The target was a late embryogenesis abundant protein with an LEA-2 subgroup domain, from Thermofilaceae.

Target sequence: MYVYFAYSRWYLEVFSIKTLNVTLENWTLGTNQRPFVEVRLRIESSNREPLRVNYITVSVQQGSETLREVTLSYPQGLPLAGSRAFTARLELPSYADPHCLSRGGCFFRVEVGVVSRFGIVPLQFTLSP

Starting minibinder sequence: SSPAFDAGFEAFVVYYRELIEHARRRGRSRRTIRRIQRQFLIAFVNYDEEELEEEFRELLAAA

Folding the sequences together gives this model.
Amino acid sequence: MYVYFAYSRWYLEVFSIKTLNVTLENWTLGTNQRPFVEVRLRIESSNREPLRVNYITVSVQQGSETLREVTLSYPQGLPLAGSRAFTARLELPSYADPHCLSRGGCFFRVEVGVVSRFGIVPLQFTLSP
Amino acid sequence: SSPAFDAGFEAFVVYYRELIEHARRRGRSRRTIRRIQRQFLIAFVNYDEEELEEEFRELLAAA
């Protein structure tokens, strides 16, 4: 394998980013004045050097419709050494049926913005409840 | 590393090399090459093999 010095750093960064994984640890429904979903995510990476997370966007999807979306922002880059848990609360619109998460028809989408030398790289994950 | 990881690395190197060499032969600017690198990185980390092959063809045509 011929590896130009600039290419070597690029390859290392690519495979560092690919070690990142998102799993759904838990979610719960609430029914105060408006239905809401509280989602607990685990984000982990096996990379020796911590990846830096710039943002985490969590949404509840019903088909192609985004029922609600929230973003956790880390403008300075949150280091991800090993694994970290994140919690997001999504207040759903009044017309939404949050039981679509247990019956089917709804799912979570997570986008993690990772800091790289080429800018912020979005990684997308679809998680089934 | 796993065999699936090693195979993905090999495919990445082949696609990446073709994209960048093609862009350089066409005299693309450093800024354009950076954009292609970022677009391919995003595709590689997010897409399955079939989607990646389609994105590669589109990026190659644009390079």

All structures and binding effects were computed rather than measured.

The first candidate changed binder phenylalanine 9 to tyrosine, tyrosine 16 to leucine and phenylalanine 44 to tryptophan. The original residues had touched target Tyr11, Tyr7/Trp10 and Val14/Lys18, respectively. Predicted binding went down. No reliable pose emerged, so the responsible change could not be identified.

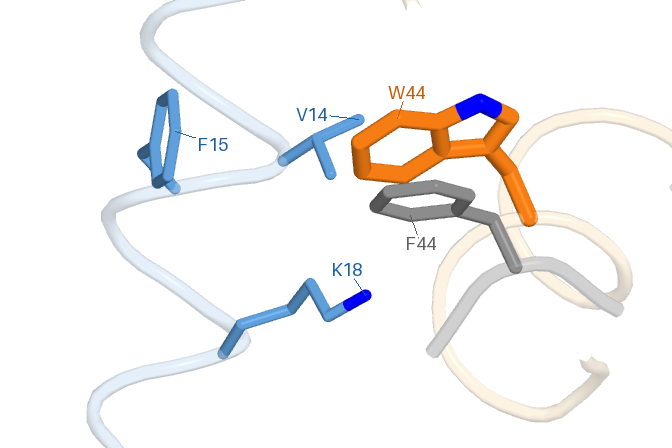
Binder phenylalanine 44 (gray) to tryptophan (orange), with target Val14, Phe15 and Lys18 (blue). Throughout, dashed lines are the polar contacts of just the one model drawn; a bond that most other predictions lack is treated as absent in the text.

The second candidate changed phenylalanine 5 to leucine, tyrosine 16 to glutamine and asparagine 46 to glutamate. Position 5 had touched target Phe15, position 16 Tyr7 and Trp10, and position 46 the backbone of Pro122 and Gln124. Computed affinity turned out lower. Placement was uncertain; losing two rings and a side-chain hydrogen-bond donor may have contributed.

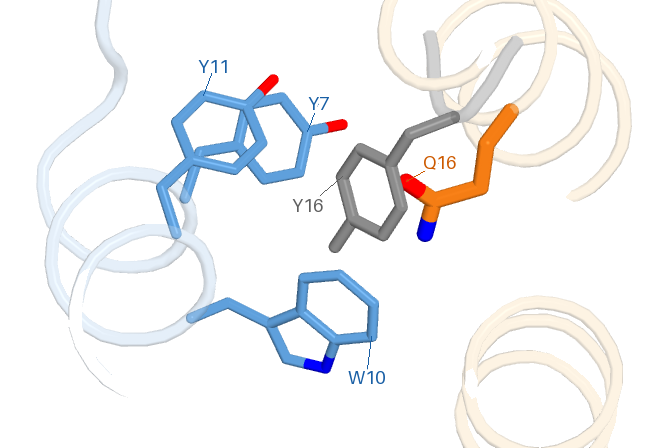
Tyrosine 16 to glutamine, overlaid on the parent pose, with target Tyr7, Trp10 and Tyr11.

Next came arginine 17 to proline and leucine 41 to valine. The arginine had no stable contact, while the leucine lay against target Trp10, Val14, Ile17 and Val121. Our model estimated that the pair greatly boosted binding. The pose shifted: the proline met target Tyr7, and the valine touched Val14, Phe118 and Val121. Binder Phe5 and Phe9 gained backbone hydrogen bonds with target Tyr11, although binder Arg34 and Arg38 stopped packing against target Phe118. Compact nonpolar side chains may have let the helices seat better. This candidate became the parent sequence.

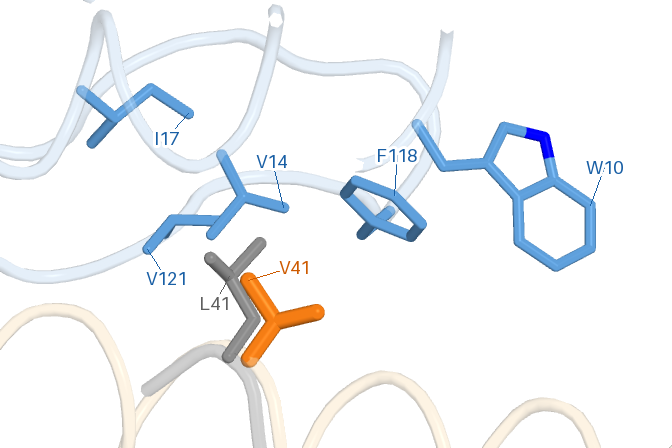
Leucine 41 to valine, with target Trp10, Val14, Ile17, Phe118 and Val121.

Candidate four changed alanine 4 to serine, phenylalanine 5 to tryptophan and valine 45 to histidine. The alanine had grazed target Tyr11 and Phe15, the phenylalanine had contacted both plus Leu12, and the valine had touched Ile17, Lys18 and Leu123. Predicted binding fell sharply. No dependable pose was found, perhaps because larger rings crowded these mostly hydrophobic sites.

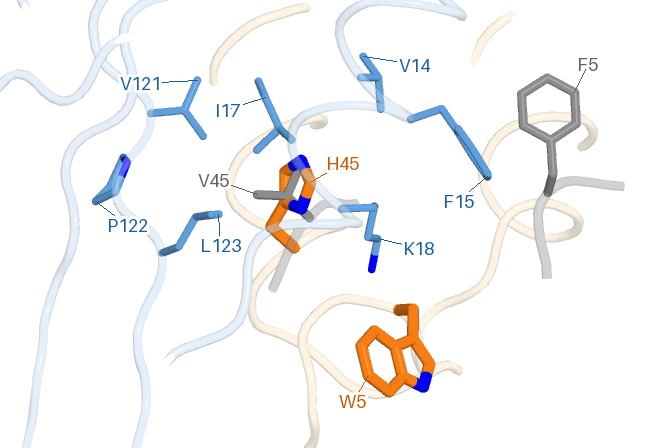
Valine 45 to histidine and phenylalanine 5 to tryptophan, with target Phe15, Ile17, Lys18 and Leu123.

Candidate five changed phenylalanine 9 to histidine and arginine 38 to histidine. The phenylalanine had touched target Tyr4 and Tyr11, and the arginine had hydrogen-bonded to the backbone of target Phe118 and Ile120. Modelled affinity came out lower. Binder His9 hydrogen-bonded to target Ser8, and binder His38 kept the Ile120 bond. However, binder Val41 lost target Val121 and binder Asn46 lost its bond to target Gln124, suggesting a looser hold on the target's strand.

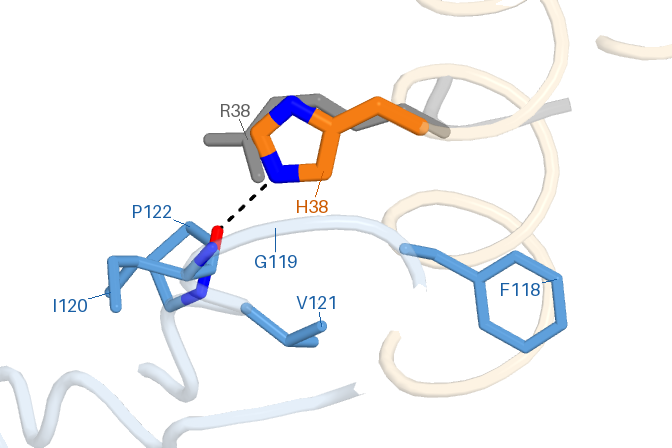
Arginine 38 to histidine, with target residues Phe118 through Pro122.

Aspartate 6 to threonine, phenylalanine 12 to tyrosine and isoleucine 42 to tryptophan followed. The aspartate had no lasting contact, the phenylalanine had rested on target Tyr7 and Tyr11, and the isoleucine on Pro122. Our model estimated that these changes greatly diminished binding. The binder could not be placed reliably; a buried hydroxyl or a bulky indole might have fitted poorly.

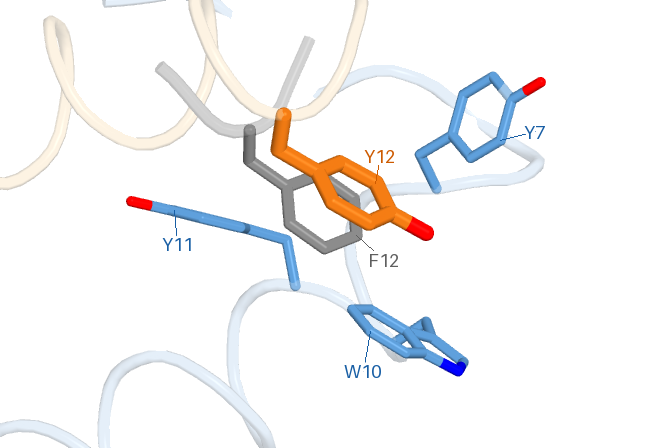
Phenylalanine 12 to tyrosine, with target Tyr7, Trp10 and Tyr11.

Candidate seven changed serine 1 to alanine and alanine 4 to glycine. Of these, only the original alanine had reached the target, brushing Tyr11 and Phe15. Predicted binding went down. Contacts were essentially unchanged and offered no explanation, though glycine tends to destabilize helices.

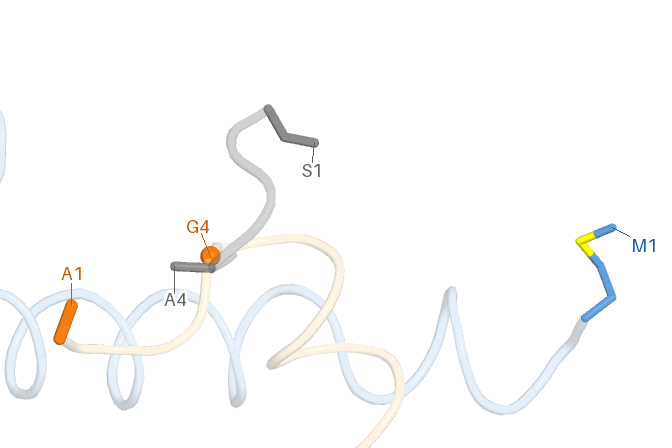
Alanine 4 to glycine and serine 1 to alanine, with target Met1.

Candidate eight changed aspartate 6, which lacked a steady contact, to phenylalanine, and proline 17, which touched target Tyr7, to leucine. Computed affinity turned out much lower. Neither new residue engaged the target, and binder Phe12 also lost target Tyr7. The proline may have shaped the helix to meet that ring, but its effect was not isolated.

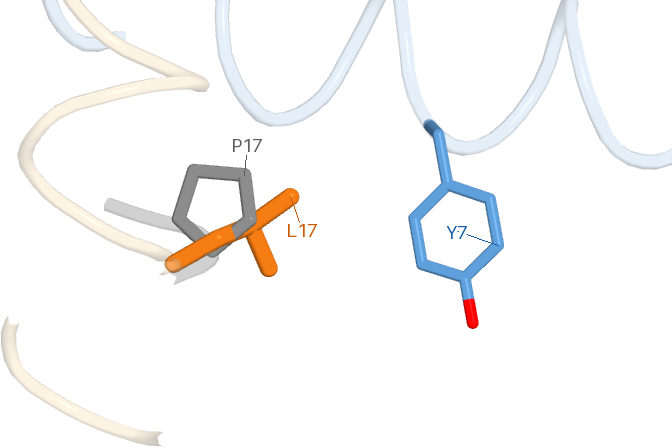
Proline 17 to leucine, with target Tyr7.

Candidate nine changed serine 1 to leucine, arginine 38 to phenylalanine and isoleucine 42 to tryptophan. The serine had no consistent partner, the arginine had bonded to the backbone of target Phe118 and Ile120, and the isoleucine had touched Pro122. Our model estimated a large loss of binding. No credible pose remained. Phenylalanine cannot replace arginine's hydrogen bonds, and tryptophan 42 had now appeared in two large declines, suggesting limited room there.

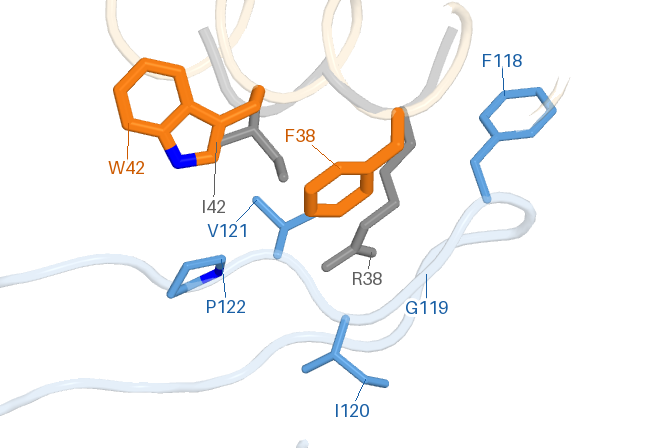
Arginine 38 to phenylalanine and isoleucine 42 to tryptophan, with target Phe118 through Pro122.

The tenth candidate changed phenylalanine 44 to tryptophan and valine 45 to alanine. The phenylalanine had contacted target Tyr11, Val14 and Lys18, and the valine Ile17, Lys18 and Leu123. Predicted binding dropped. The tryptophan lost target Tyr11, the alanine only skimmed the valine's partners, and binder Tyr47 lost a backbone hydrogen bond with target Lys18. Alanine probably left this site underfilled.

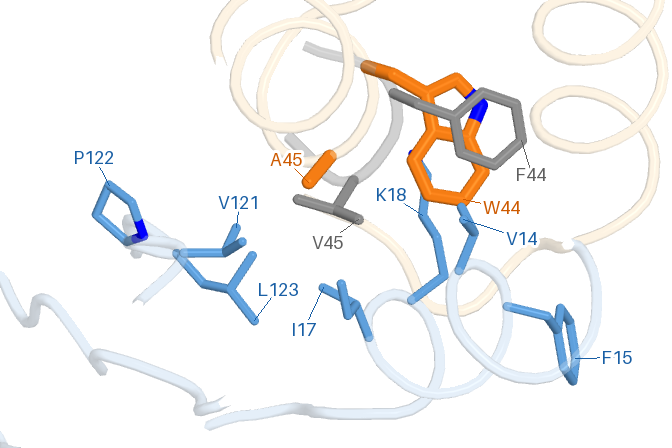
Phenylalanine 44 to tryptophan and valine 45 to alanine, with target Val14, Ile17, Lys18 and Leu123.

Candidate eleven changed tyrosine 16 to isoleucine, valine 41 to tyrosine and valine 45 to aspartate. The tyrosine had touched target Tyr7 and Trp10, while the valines had bridged the target's helix (Val14, Ile17) and strand (Val121, Leu123). Modelled affinity was far lower. The pose was unresolved, plausibly because a large ring and a charge did not suit this hydrophobic seam.

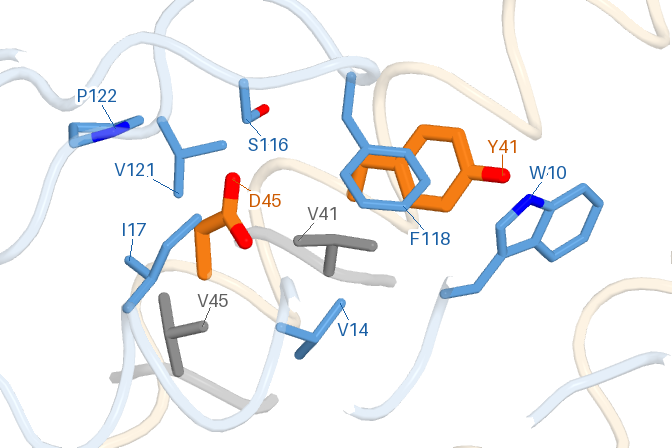
Valine 45 to aspartate and valine 41 to tyrosine, overlaid on the parent pose, with target Val14, Ile17 and Val121.

Candidate twelve changed tyrosine 16 to leucine, arginine 38 to histidine and isoleucine 42 to valine. These had contacted target Tyr7/Trp10, the Phe118/Ile120 backbone and Pro122, respectively. Our model estimated that the combination boosted binding. The leucine and valine kept their partners, while the histidine touched target Gly119 and retained the Ile120 bond. Binder Phe9, Phe12 and Ile20 gained target Ser8, Val14 and Tyr7, respectively, although binder Gln37 lost target Phe118. Smaller side chains may have allowed closer packing, but two of these changes had appeared in earlier declines, so context evidently mattered. This became the parent sequence.

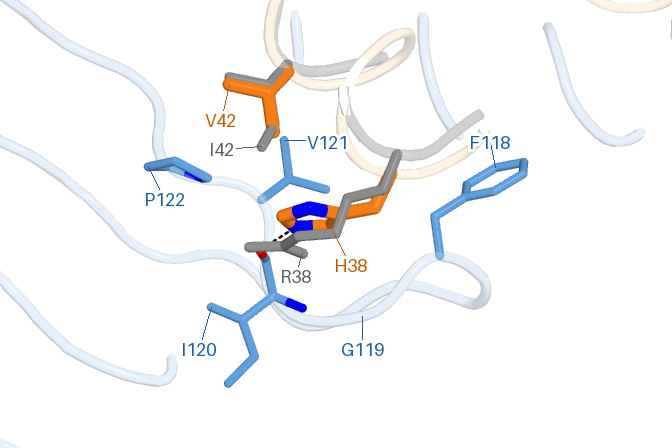
Arginine 38 to histidine and isoleucine 42 to valine, with target Phe118 through Pro122.

Phenylalanine 9 to leucine was then paired with phenylalanine 44 to tryptophan. The first ring had touched target Ser8 and Tyr11, the second Tyr11, Val14 and Lys18. Predicted binding went down steeply. Both positions kept these neighbors, and the tryptophan added target Phe15, but their backbone hydrogen bonds with target Tyr11 and Lys18 disappeared. Binder Leu16, Val45 and Asn46 also lost contacts, suggesting that the altered shapes disturbed both helices.

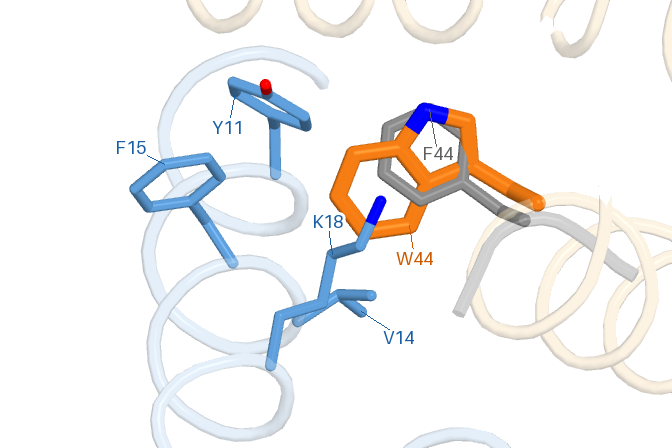
Phenylalanine 44 to tryptophan, with target Tyr11, Val14, Phe15 and Lys18.

Candidate fourteen changed alanine 43 to glycine and leucine 52 to phenylalanine, neither of which had steadily touched the target. Computed affinity turned out lower. Both positions stayed clear of the interface, but binder Val45 lost target Val121, possibly through a disturbance of the binder's fold.

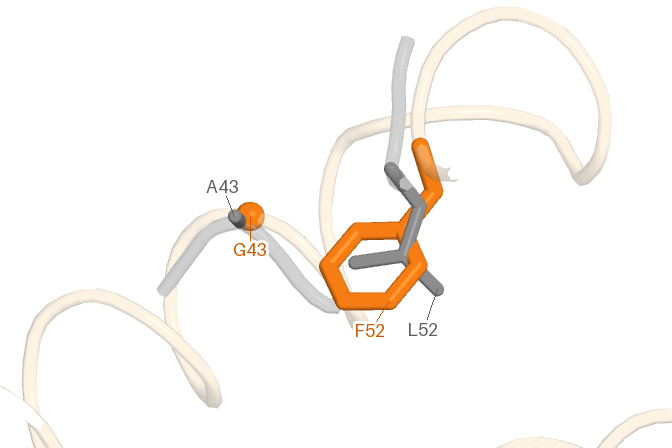
Alanine 43 to glycine and leucine 52 to phenylalanine, with no target residue close enough to draw.

Candidate fifteen changed phenylalanine 9, which lay against target Ser8 and Tyr11, to histidine, and the noncontacting glutamate 55 to phenylalanine. Our model estimated that this diminished binding. The histidine kept both partners and hydrogen-bonded to target Ser8, while position 55 stayed off the interface. These contacts did not explain the decline.

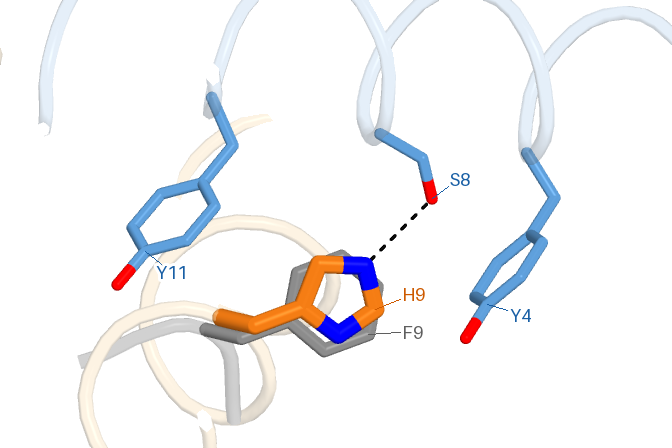
Phenylalanine 9 to histidine, with target Tyr4, Ser8 and Tyr11.

Candidate sixteen again changed phenylalanine 9 to histidine beside target Ser8 and Tyr11, now with arginine 30 to glutamate and glutamine 39 to alanine, both noncontacting. Predicted binding stayed about level. The histidine bonded to target Ser8 and also reached Tyr4. The polar gain may have merely offset the cost of burying a less hydrophobic ring.

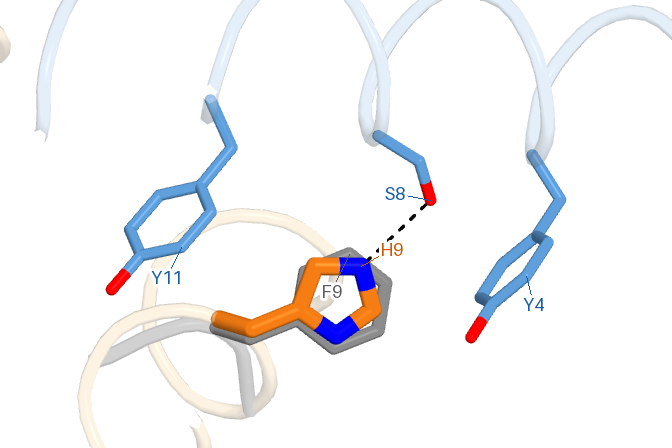
Phenylalanine 9 to histidine, beside target Tyr4, Ser8 and Tyr11.

Candidate seventeen combined phenylalanine 9 to histidine, at the same site, with valine 14 to glutamate, where the binder had no stable contact. Modelled affinity was essentially unchanged. The bond to target Ser8 recurred, and the glutamate found no partner. Histidine thus seemed tolerated, which pointed tentatively to glutamate 55 to phenylalanine as the liability in candidate fifteen.

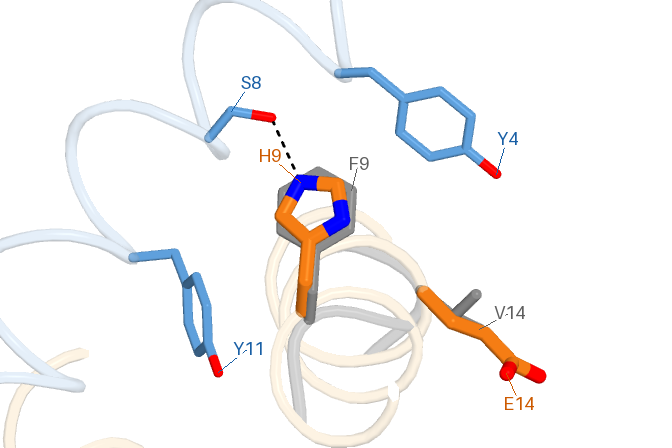
Phenylalanine 9 to histidine and valine 14 to glutamate, with target Tyr4, Ser8 and Tyr11.

Candidate eighteen changed the noncontacting glutamate 10 to alanine, and phenylalanine 44, which touched target Tyr11, Val14 and Lys18, to tyrosine. Our model estimated that the pair greatly diminished binding. The tyrosine kept those contacts and added a hydrogen bond to target Tyr11, leaving the loss unexplained, although every candidate that enlarged this ring had fared worse.

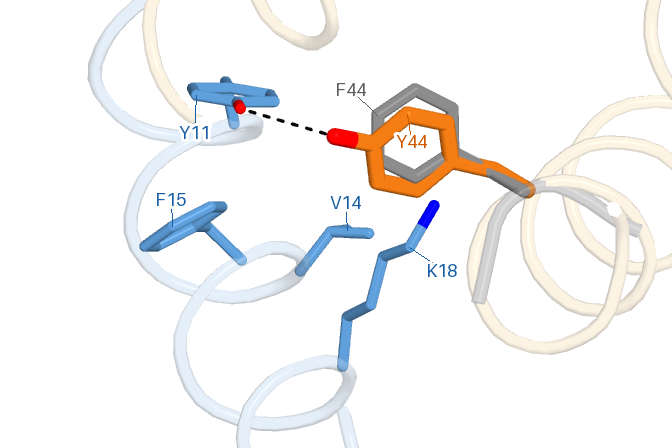
Phenylalanine 44 to tyrosine, with target Tyr11, Val14, Phe15 and Lys18.

Candidate twelve was the best overall, with a confidently modelled interface and far better predicted binding than the starting design. It carried tyrosine 16 to leucine, arginine 17 to proline, arginine 38 to histidine, leucine 41 to valine and isoleucine 42 to valine.

Final sequence: SSPAFDAGFEAFVVYLPELIEHARRRGRSRRTIRRIQHQFVVAFVNYDEEELEEEFRELLAAA

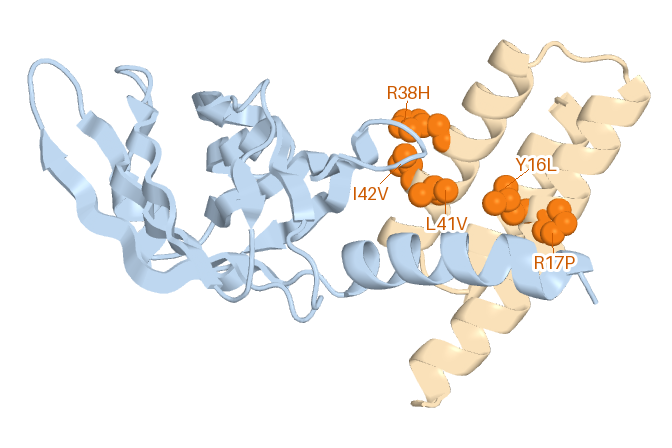
The final complex, with the target pale blue, the binder pale orange and side chains that differ from the start as orange spheres.

The predictions favored close, mostly nonpolar packing along the target's helix and neighboring strand. On the binder's first helix, phenylalanines at 5, 9 and 12 surrounded target Tyr11, with histidine apparently tolerated at 9, while Leu16, Pro17 and Ile20 covered target Tyr7. On the second, valines at 41, 42 and 45 suited target Val14, Ile17 and Val121 through Leu123, and phenylalanine at 44 fitted between target Tyr11 and Lys18. Binder His38 and Asn46 supplied hydrogen bonds to the strand's backbone.

The predictions disfavored candidates with larger rings at 5, 12, 41, 42 or 44, polar or undersized residues at 45, loss of hydrogen bonding at 38 or 46, or glycine within the helices. Because changes were always combined, these preferences remained inferences, and an added hydrogen bond did not by itself ensure better predicted binding.